Target, the glycine cleavage system H protein of Nitrosomonas europaea: MSVPAELKYTESHEWVRLEADGSVTVGITQHAQELLGDMVFVQLPDVGRALAQREDCAVVESVKAASDIYAPLGGEVIAVNSEVETSPEKINEDCYAAWLFKLKPANAGEVDGLLDAGGYQKLLDSEAH

Starting antibody Fv: VH: QVQLQESGPGLVKPSETLSLTCTVSGFSVTDGLWHWVRQAPGKGLEWLGVIASDGQAYYNTPFTSRLTISVDTSKNQFSLKLSSVTAADTAVYYCARDERRAFDHWGQGTLVTVSS VL: EIVLTQSPDFQSVTPKEKVTITCRASQSVSKYLHWYQQKPDQSPKLLIKHASELVSGIPSRFSGSGSGTDFTLTINSLEAEDAATYYCQQTKSAPFTFGQGTKLEIK

This is the structural model for those sequences.
């Protein structure tokens, strides 16, 4: 199961890519999409919405489960991936290409609290039996 | 406007297969997720399983070996088969539509009695 | 499996009174908790979806609250037509489960 080395991760299974301009791109991990199964619905935050770190801001739903998506960092929503709202199955096809939304962080230092790929892999190992 | 109606035999012998069909009108089966729920006489509601219009299904754990749910988009119907029935399977069977996780439309229900 | 426990199992109520029914989940269901009314010999009818959203066409005397594990259905001035059995349901994670039901009768 791939855990891309260049990304940061949350304990709630969001991935975060730090962009060159200081913005971040957010999606759900391969582990998260496998647990949920094939997606039937995605609801994304409004562009311009201010989020606190760990605030619930999006929803993904499958035939067998629903999951809230939590903001990995505090910040302003600057973009959403409307193609994922139209075609939620794109998350199952490639969850690392099917980004959900982008933030402009209010406090860039919060990135330091996120898990790197090794830390996230340890989380996955501890949750597996 | 939106209507779901269960149909099928009301009496099934033990060890045989219970087979029901839900006919959907007012919506396409591609618009939502489709559930079977049953209620034994005088008892509460028991969720059996769900199907999406592409055939993806998920079943409640006690039924995974006996239950099949299927969908026929050309007839706007979905169906239930429960094999190896016993008297414990006697219940009113409901079909229901799921919209954003809530079951917003239900059929009227059909009583199936398992008896020799 | 997520177990939903309703309280009370049964309540006899005078018209115009406020009725409160609780539902406790064995683990968090976020807001994926719904309330249904079932009258004798009828199918269930959705009253409240997503913990607190009143369904169109349902009287405003019905309301829902809660998130996570503790949820409440309130009927604020009971009417005779509200005599029924009420069920909570979680759809956060399959298997989807219902509470055991709360039967309301009119005194």
């Amino acid at each position: 199961m791939s855990v891309p080395a260049e990304l940061k991760y949350t304990e709630s299974h969001e991935w975060v890519r730090l962009e060159a301009d200081g913005s971040v791109t957010v999606g759900i991990t391969q582990h998260a999409q496998e647990l949920l199964g094939d997606m039937v619905f995605v609801q994304l935050p409004d562009v311009g919405r201010a989020l606190a770190q760990r605030e619930d801001c999006a929803v993904v739903e499958s035939v067998k489960a629903a999951s809230d998506i939590y903001a990995p960092l505090g910040g302003e929503v600057i973009a959403v991936n409307s193609e994922v709202e139209t075609s939620p199955e794109k998350i199952n096809e490639d969850c690392y290409a099917a980004w959900l939304f982008k933030l402009k962080p209010a406090n860039a230092g919060e990135v330091d609290g996120l898990l790197d790929a090794g830390g996230y892999q340890k989380l996955l190992d501890s949750e597996a039996h | 406007q939106v209507q779901l109606q269960e149909s099928g035999p009301g009496l099934v012998k033990p060890s045989e297969t219970l087979s029901l069909t839900c006919t959907v009108s007012g919506f396409s089966v591609t618009d939502g997720l489709w559930h079977w729920v049953r209620q034994a006489p005088g008892k509460g509601l028991e969720w059996l399983g769900v199907i999406a219009s592409d055939g993806q299904a998920y079943y409640n754990t006690p039924f995974t070996s006996r239950l099949t749910i299927s969908v026929d988009t050309s007839k706007n119907q979905f169906s239930l088969k429960l094999s190896s029935v016993t008297a414990a399977d006697t219940a009113v069977y409901y079909c229901a539509r799921d919209e954003r996780r809530a079951f917003d439309h239900w059929g009227q229900g059909t009583l199936v009695t398992v008896s020799s | 499996e997520i177990v939903l426990t309703q309280s009370p199992d049964f309540q006899s109520v005078t018209p115009k009174e406020k009725v409160t029914i609780t539902c406790r989940a064995s683990q968090s269901v976020s807001k994926y908790l719904h309330w249904y009314q079932q009258k004798p010999d009828q199918s269930p009818k959705l009253l409240i979806k997503h913990a607190s959203e009143l369904v169109s066409g349902i009287p405003s005397r019905f309301s829902g609250s809660g998130s996570g594990t503790d949820f409440t259905l309130t009927i604020n001035s009971l009417e005779a037509e509200d005599a029924a059995t009420y069920y909570c349901q979680q759809t956060k994670s399959a298997p989807f489960t219902f509470g055991q039901g709360t039967k309301l009768e009119i005194k």

The site centred on the target's V63/K64/A65 loop and nearby strands, with hydrophobic V40 and F41 and acidic D38, E61 and D68. Binder residues are marked heavy or light and numbered sequentially along each chain; unmarked residues are the target's. Nothing was assayed, so every structure and binding outcome here is a model's prediction.

## Mutant 1

Heavy L33I/R100N replaced a leucine resting on V40 and V63 and an arginine that touched F41 and salt-bridged E61. Computed against the starting design, it was negative for binding. The isoleucine kept only V40, and the asparagine just grazed F41. Heavy R101 picked up an E61 salt bridge, but that apparently could not offset the lost packing.

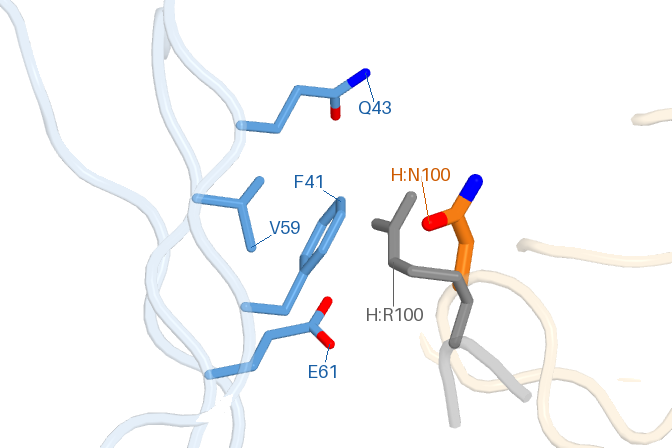
Heavy R100N near F41 and E61, with the old side chain gray, the new one orange and target residues blue. Each close-up shows one of several predicted models, with close polar atoms joined by dashes; the description keeps to bonds found in a majority of the models.

## Mutant 2

Heavy Y58R and light A94Y changed two residues lying against K64, the alanine also bonding to it backbone to backbone. The pair was flagged as probably binding far more loosely than the start. The pose shifted: the arginine reached the V63 backbone, and the new tyrosine touched V63 and K64 without the backbone bond. Added bulk may have displaced the loop, though neither swap was tested alone.

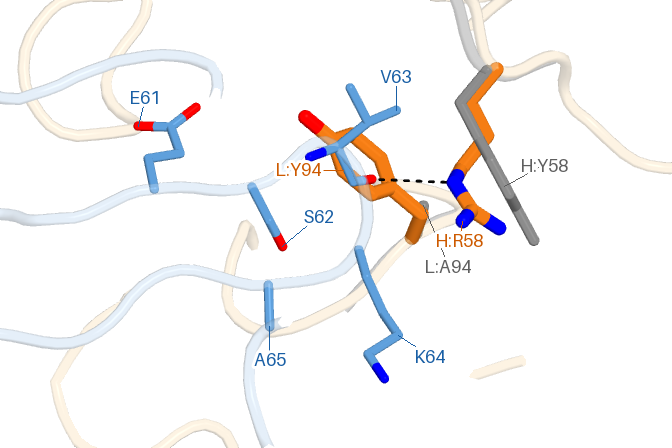
Light A94Y and heavy Y58R around V63 and K64, with the old binder laid onto the new pose.

## Mutant 3

Heavy Q56E/R101M replaced a glutamine touching D38 and V63 and an arginine that contacted E61 and A66 and hydrogen-bonded the S62 backbone. The prediction was more potent binding than the start, making this the best design so far. The methionine lay against E61 and A65, and heavy R100 added packing on E61. A neutral side chain may fit better beside that arginine. The glutamate sat near like-charged D38, which does not explain a gain.

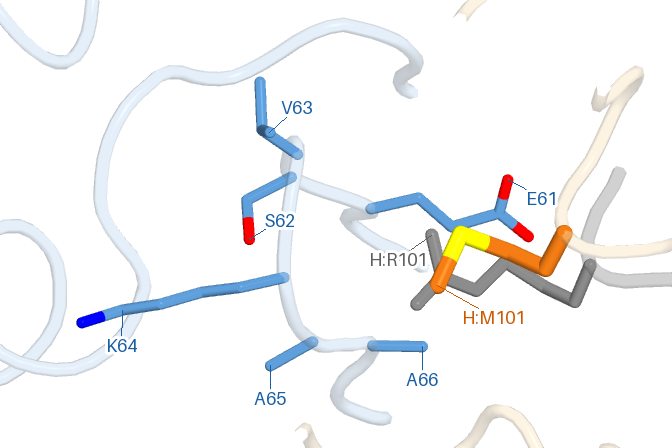
Heavy R101M beside the target stretch from E61 to A66.

## Mutant 4

Heavy A52W/Y58F came with light A94T. The heavy alanine had grazed V63, the tyrosine touched V63 and K64, and the light alanine held the K64 backbone. With these in place, the modelled binder appeared to underperform mutant 3. The tryptophan reached V40 and V63, and the other two positions kept their contacts. Packing was lost between heavy E56 and D38 and between light K92 and A66, but no clear cause emerged.

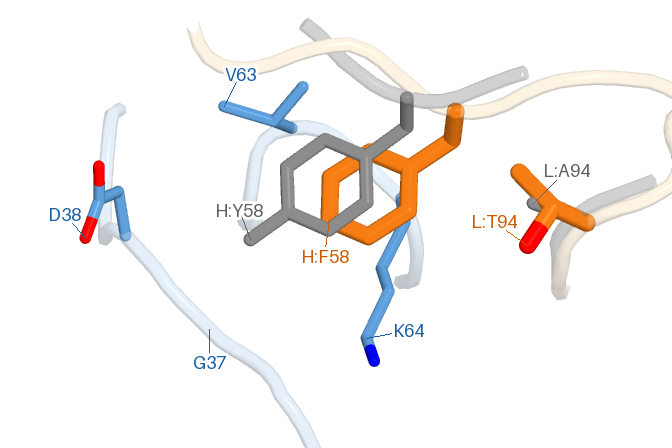
Heavy Y58F and light A94T near D38, V63 and K64.

## Mutant 5

Heavy A52W, at the edge of V63, was next paired with light Y32F, whose tyrosine hydrogen-bonded E61 and touched A66. Placed in mutant 3, they left predicted binding about where it was and were not kept. The tryptophan covered V40 and V63, while the phenylalanine met V59, A66 and S67. New packing may have balanced the lost hydrogen bond.

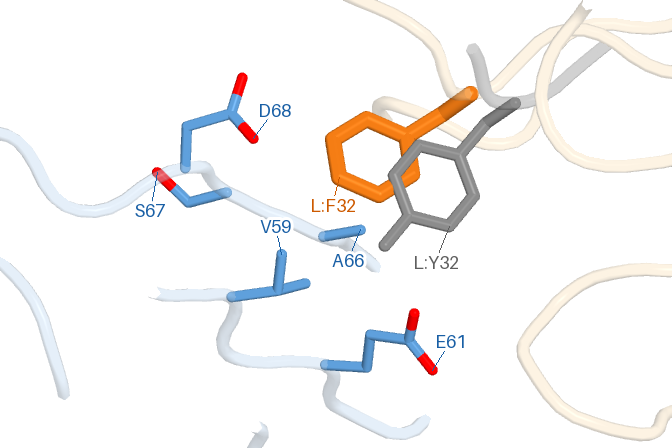
Light Y32F among V59, E61, A66 and S67.

## Mutant 6

Heavy R100W with light K92H/F96Y altered, respectively, the E61 salt bridge, a residue bonded to the A66 backbone and a ring against K64. Computed against mutant 3, the result was strongly negative for binding. The binder could not be placed reliably, so there were no new contacts to read. Disturbing several anchors at once was plausibly too much.

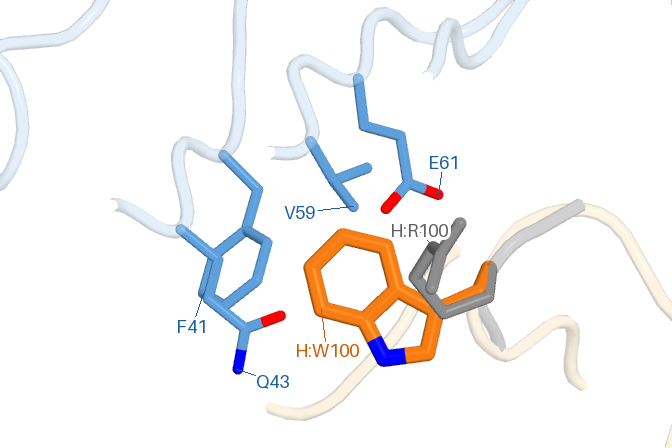
Heavy R100W near F41 and E61, with the old binder laid onto the new pose.

## Mutant 7

Heavy M101L and light Y32F/S93E replaced the methionine on E61 and A65, the tyrosine on E61 and A66, and a serine brushing K64 and A65. Predicted binding was flagged as probably indistinguishable from mutant 3, which stayed. The phenylalanine spread across V59 and A66 to D68, but the leucine and glutamate only skimmed the loop. Gains and losses may have cancelled.

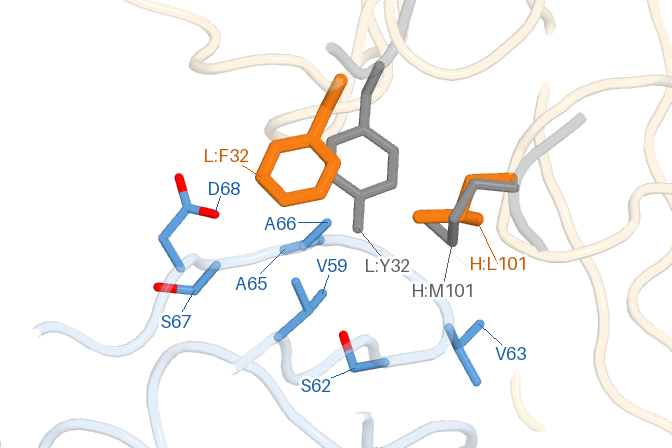
Light Y32F and heavy M101L near V59, A65, A66 and D68.

## Mutant 8

Heavy A52W/D98R and light F96Y changed the alanine grazing V63, an aspartate with no steady target contact and the phenylalanine against K64. The model suggested they might make binding slightly more potent than in mutant 3, and all were carried forward. The arginine hydrogen-bonded the S62 and V63 backbones, the tyrosine bonded the K64 backbone, and the tryptophan covered V40 and V63. Satisfying the loop's main chain probably helped, as might removing an acid near an acidic site.

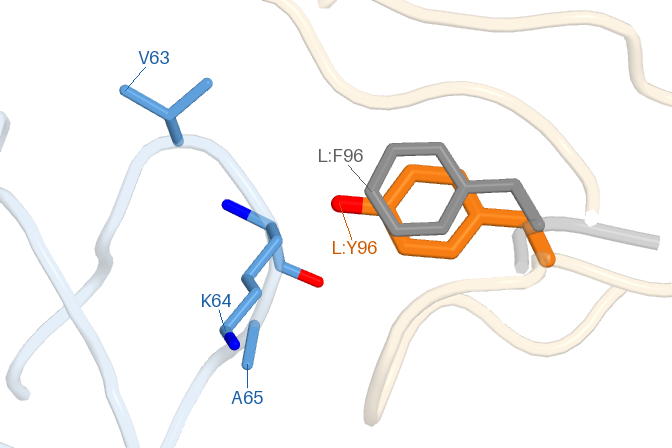
Light F96Y beside V63, K64 and A65.

## Mutant 9

Heavy Y58F and light Y32F removed two hydroxyls, from the ring on V63 and K64 and from the ring now hydrogen-bonding D68. With both in place, the binder appeared to match mutant 8 in computed binding, and neither was kept. Heavy F58 held the same contacts, and light F32 traded its bond for wider packing. The rings seemed to matter more than their hydroxyls.

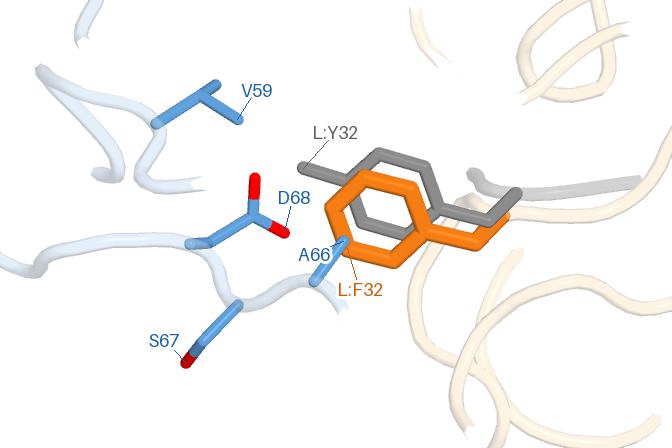
Light Y32F against V59, A66, S67 and D68.

## Mutant 10

Light Y32F/S93E revisited the tyrosine on A66 and D68 and the serine brushing K64 and A65. Placed in mutant 8, the pair shifted predicted binding favorably and gave the best design so far. The phenylalanine added V59 and S67 while losing the D68 hydrogen bond. The glutamate hardly touched the target, though longer-range attraction to K64 is possible. The same pair had brought no gain in mutant 7, alongside heavy M101L in an earlier background.

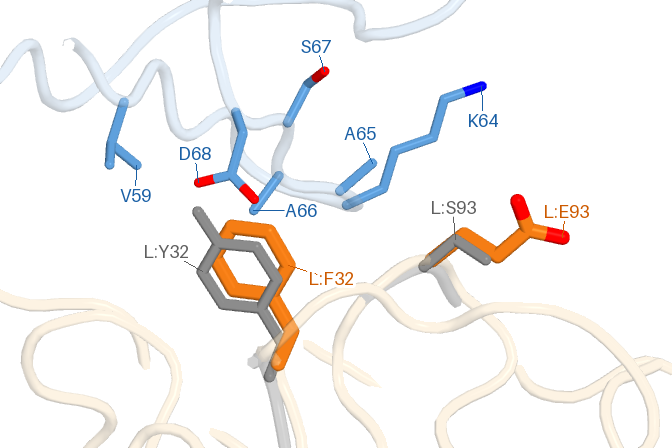
Light Y32F/S93E with V59 and the stretch from K64 to D68.

## Mutant 11

Heavy R98F and light Y96E replaced the side chains bonding the backbone of S62, V63 and K64. Computed against mutant 10, this was heavily negative for binding, and no dependable pose emerged. Neither phenylalanine nor charged glutamate can donate a side-chain hydrogen bond, and burying a charge where an aromatic ring had sat was probably costly.

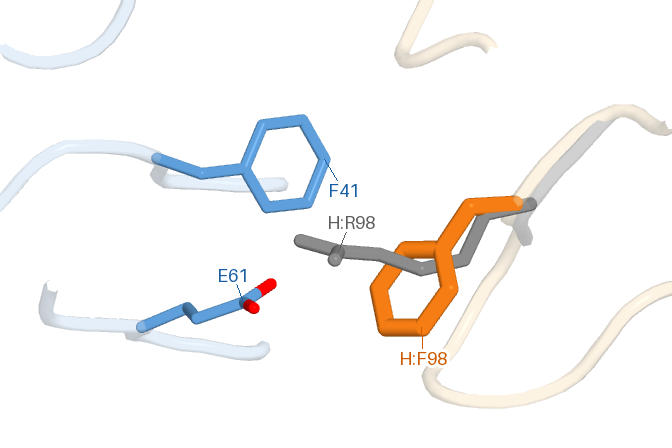
Heavy R98F near F41 and E61, with the old binder laid onto the new pose.

## Mutant 12

Heavy Y58E and light K92M changed the ring on V63 and K64 and the lysine bonded to the A66 backbone. The prediction flagged them as probably far looser than mutant 10, with the binding geometry left uncertain. Losing the ring is one suspect, since mutant 2 also removed it, but both mutants carried a second swap.

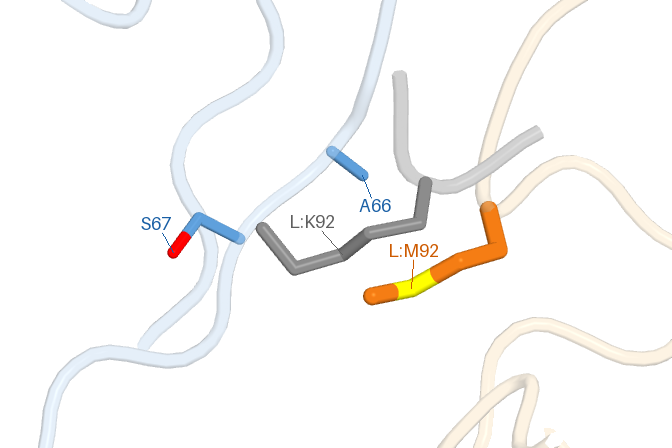
Light K92M beside A66 and S67.

## Mutant 13

Heavy W52S/M101L and light Y96F replaced the tryptophan on V40 and V63, the methionine on E61, A65 and A66, and the tyrosine bonded to K64. The model suggested about equally potent binding, so mutant 10 stayed. The serine only grazed V63, the leucine kept E61 and A66, and the phenylalanine still lay on K64. The E61 salt bridge passed from heavy R100 to heavy R98, perhaps cushioning the losses.

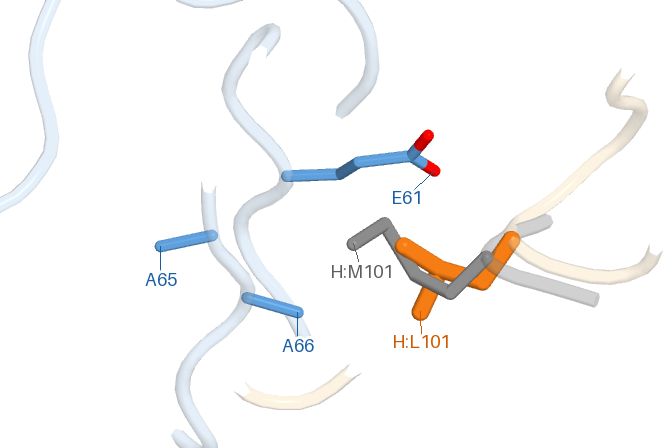
Heavy M101L near E61, A65 and A66.

## Mutant 14

Heavy W52A and light F32Y/Y96F restored three starting residues, replacing the rings on V40 and V63, on V59 and A66 to D68, and on K64. With these reversions, the binder appeared to match mutant 10 in predicted binding and did not displace it. The alanine lost most of the packing and light F96 lost the backbone bond, but light Y32 regained its D68 hydrogen bond and light K31 salt-bridged D68. By inference, the retained heavy R98 and light E93 may have mattered more than the reverted swaps.

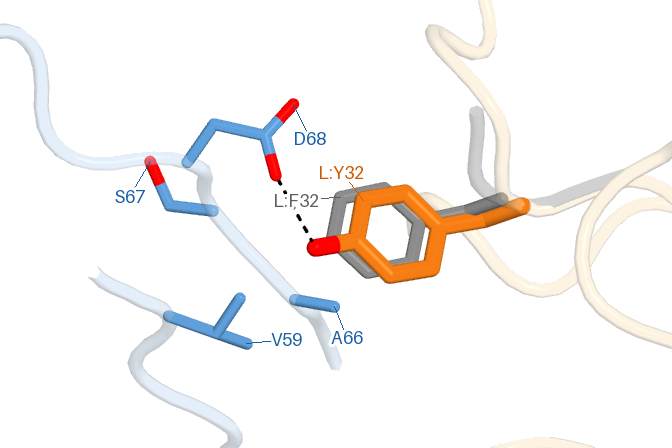
Light F32Y against V59, A66, S67 and D68.

## What the target wants

The overall best was mutant 10, carrying heavy A52W/Q56E/D98R/R101M and light Y32F/S93E/F96Y. It was predicted to bind far better than the start, with a confidently modelled interface.

Final sequence: VH: QVQLQESGPGLVKPSETLSLTCTVSGFSVTDGLWHWVRQAPGKGLEWLGVIWSDGEAYYNTPFTSRLTISVDTSKNQFSLKLSSVTAADTAVYYCARRERMAFDHWGQGTLVTVSS VL: EIVLTQSPDFQSVTPKEKVTITCRASQSVSKFLHWYQQKPDQSPKLLIKHASELVSGIPSRFSGSGSGTDFTLTINSLEAEDAATYYCQQTKEAPYTFGQGTKLEIK

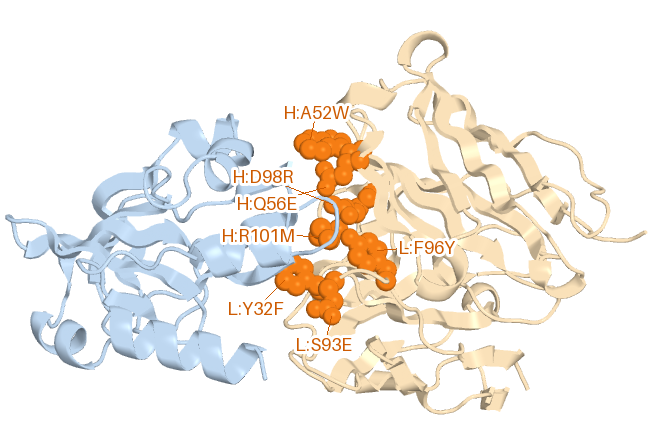
The final complex, with the target pale blue, the binder pale orange and side chains that differ from the start as orange spheres.

The predictions favor gripping the backbone from S62 to A66, using a long donor at heavy R98, lysine at light K92 and a small residue at light A94. They also favor arginine at heavy 100 beside E61 and F41, leucine at heavy 33 over V40 and V63, and aromatic rings at heavy 58 and light 96 around K64. Methionine at heavy 101 and glutamates at heavy 56 and light 93 accompanied gains, though none was tested alone. Heavy 52 tolerated small or large side chains, and light 32 and 96 took either phenylalanine or tyrosine.

The predictions disfavor combinations that put charges in place of the rings around K64, add bulk at light 94, or remove heavy R98, heavy R100 or light K92.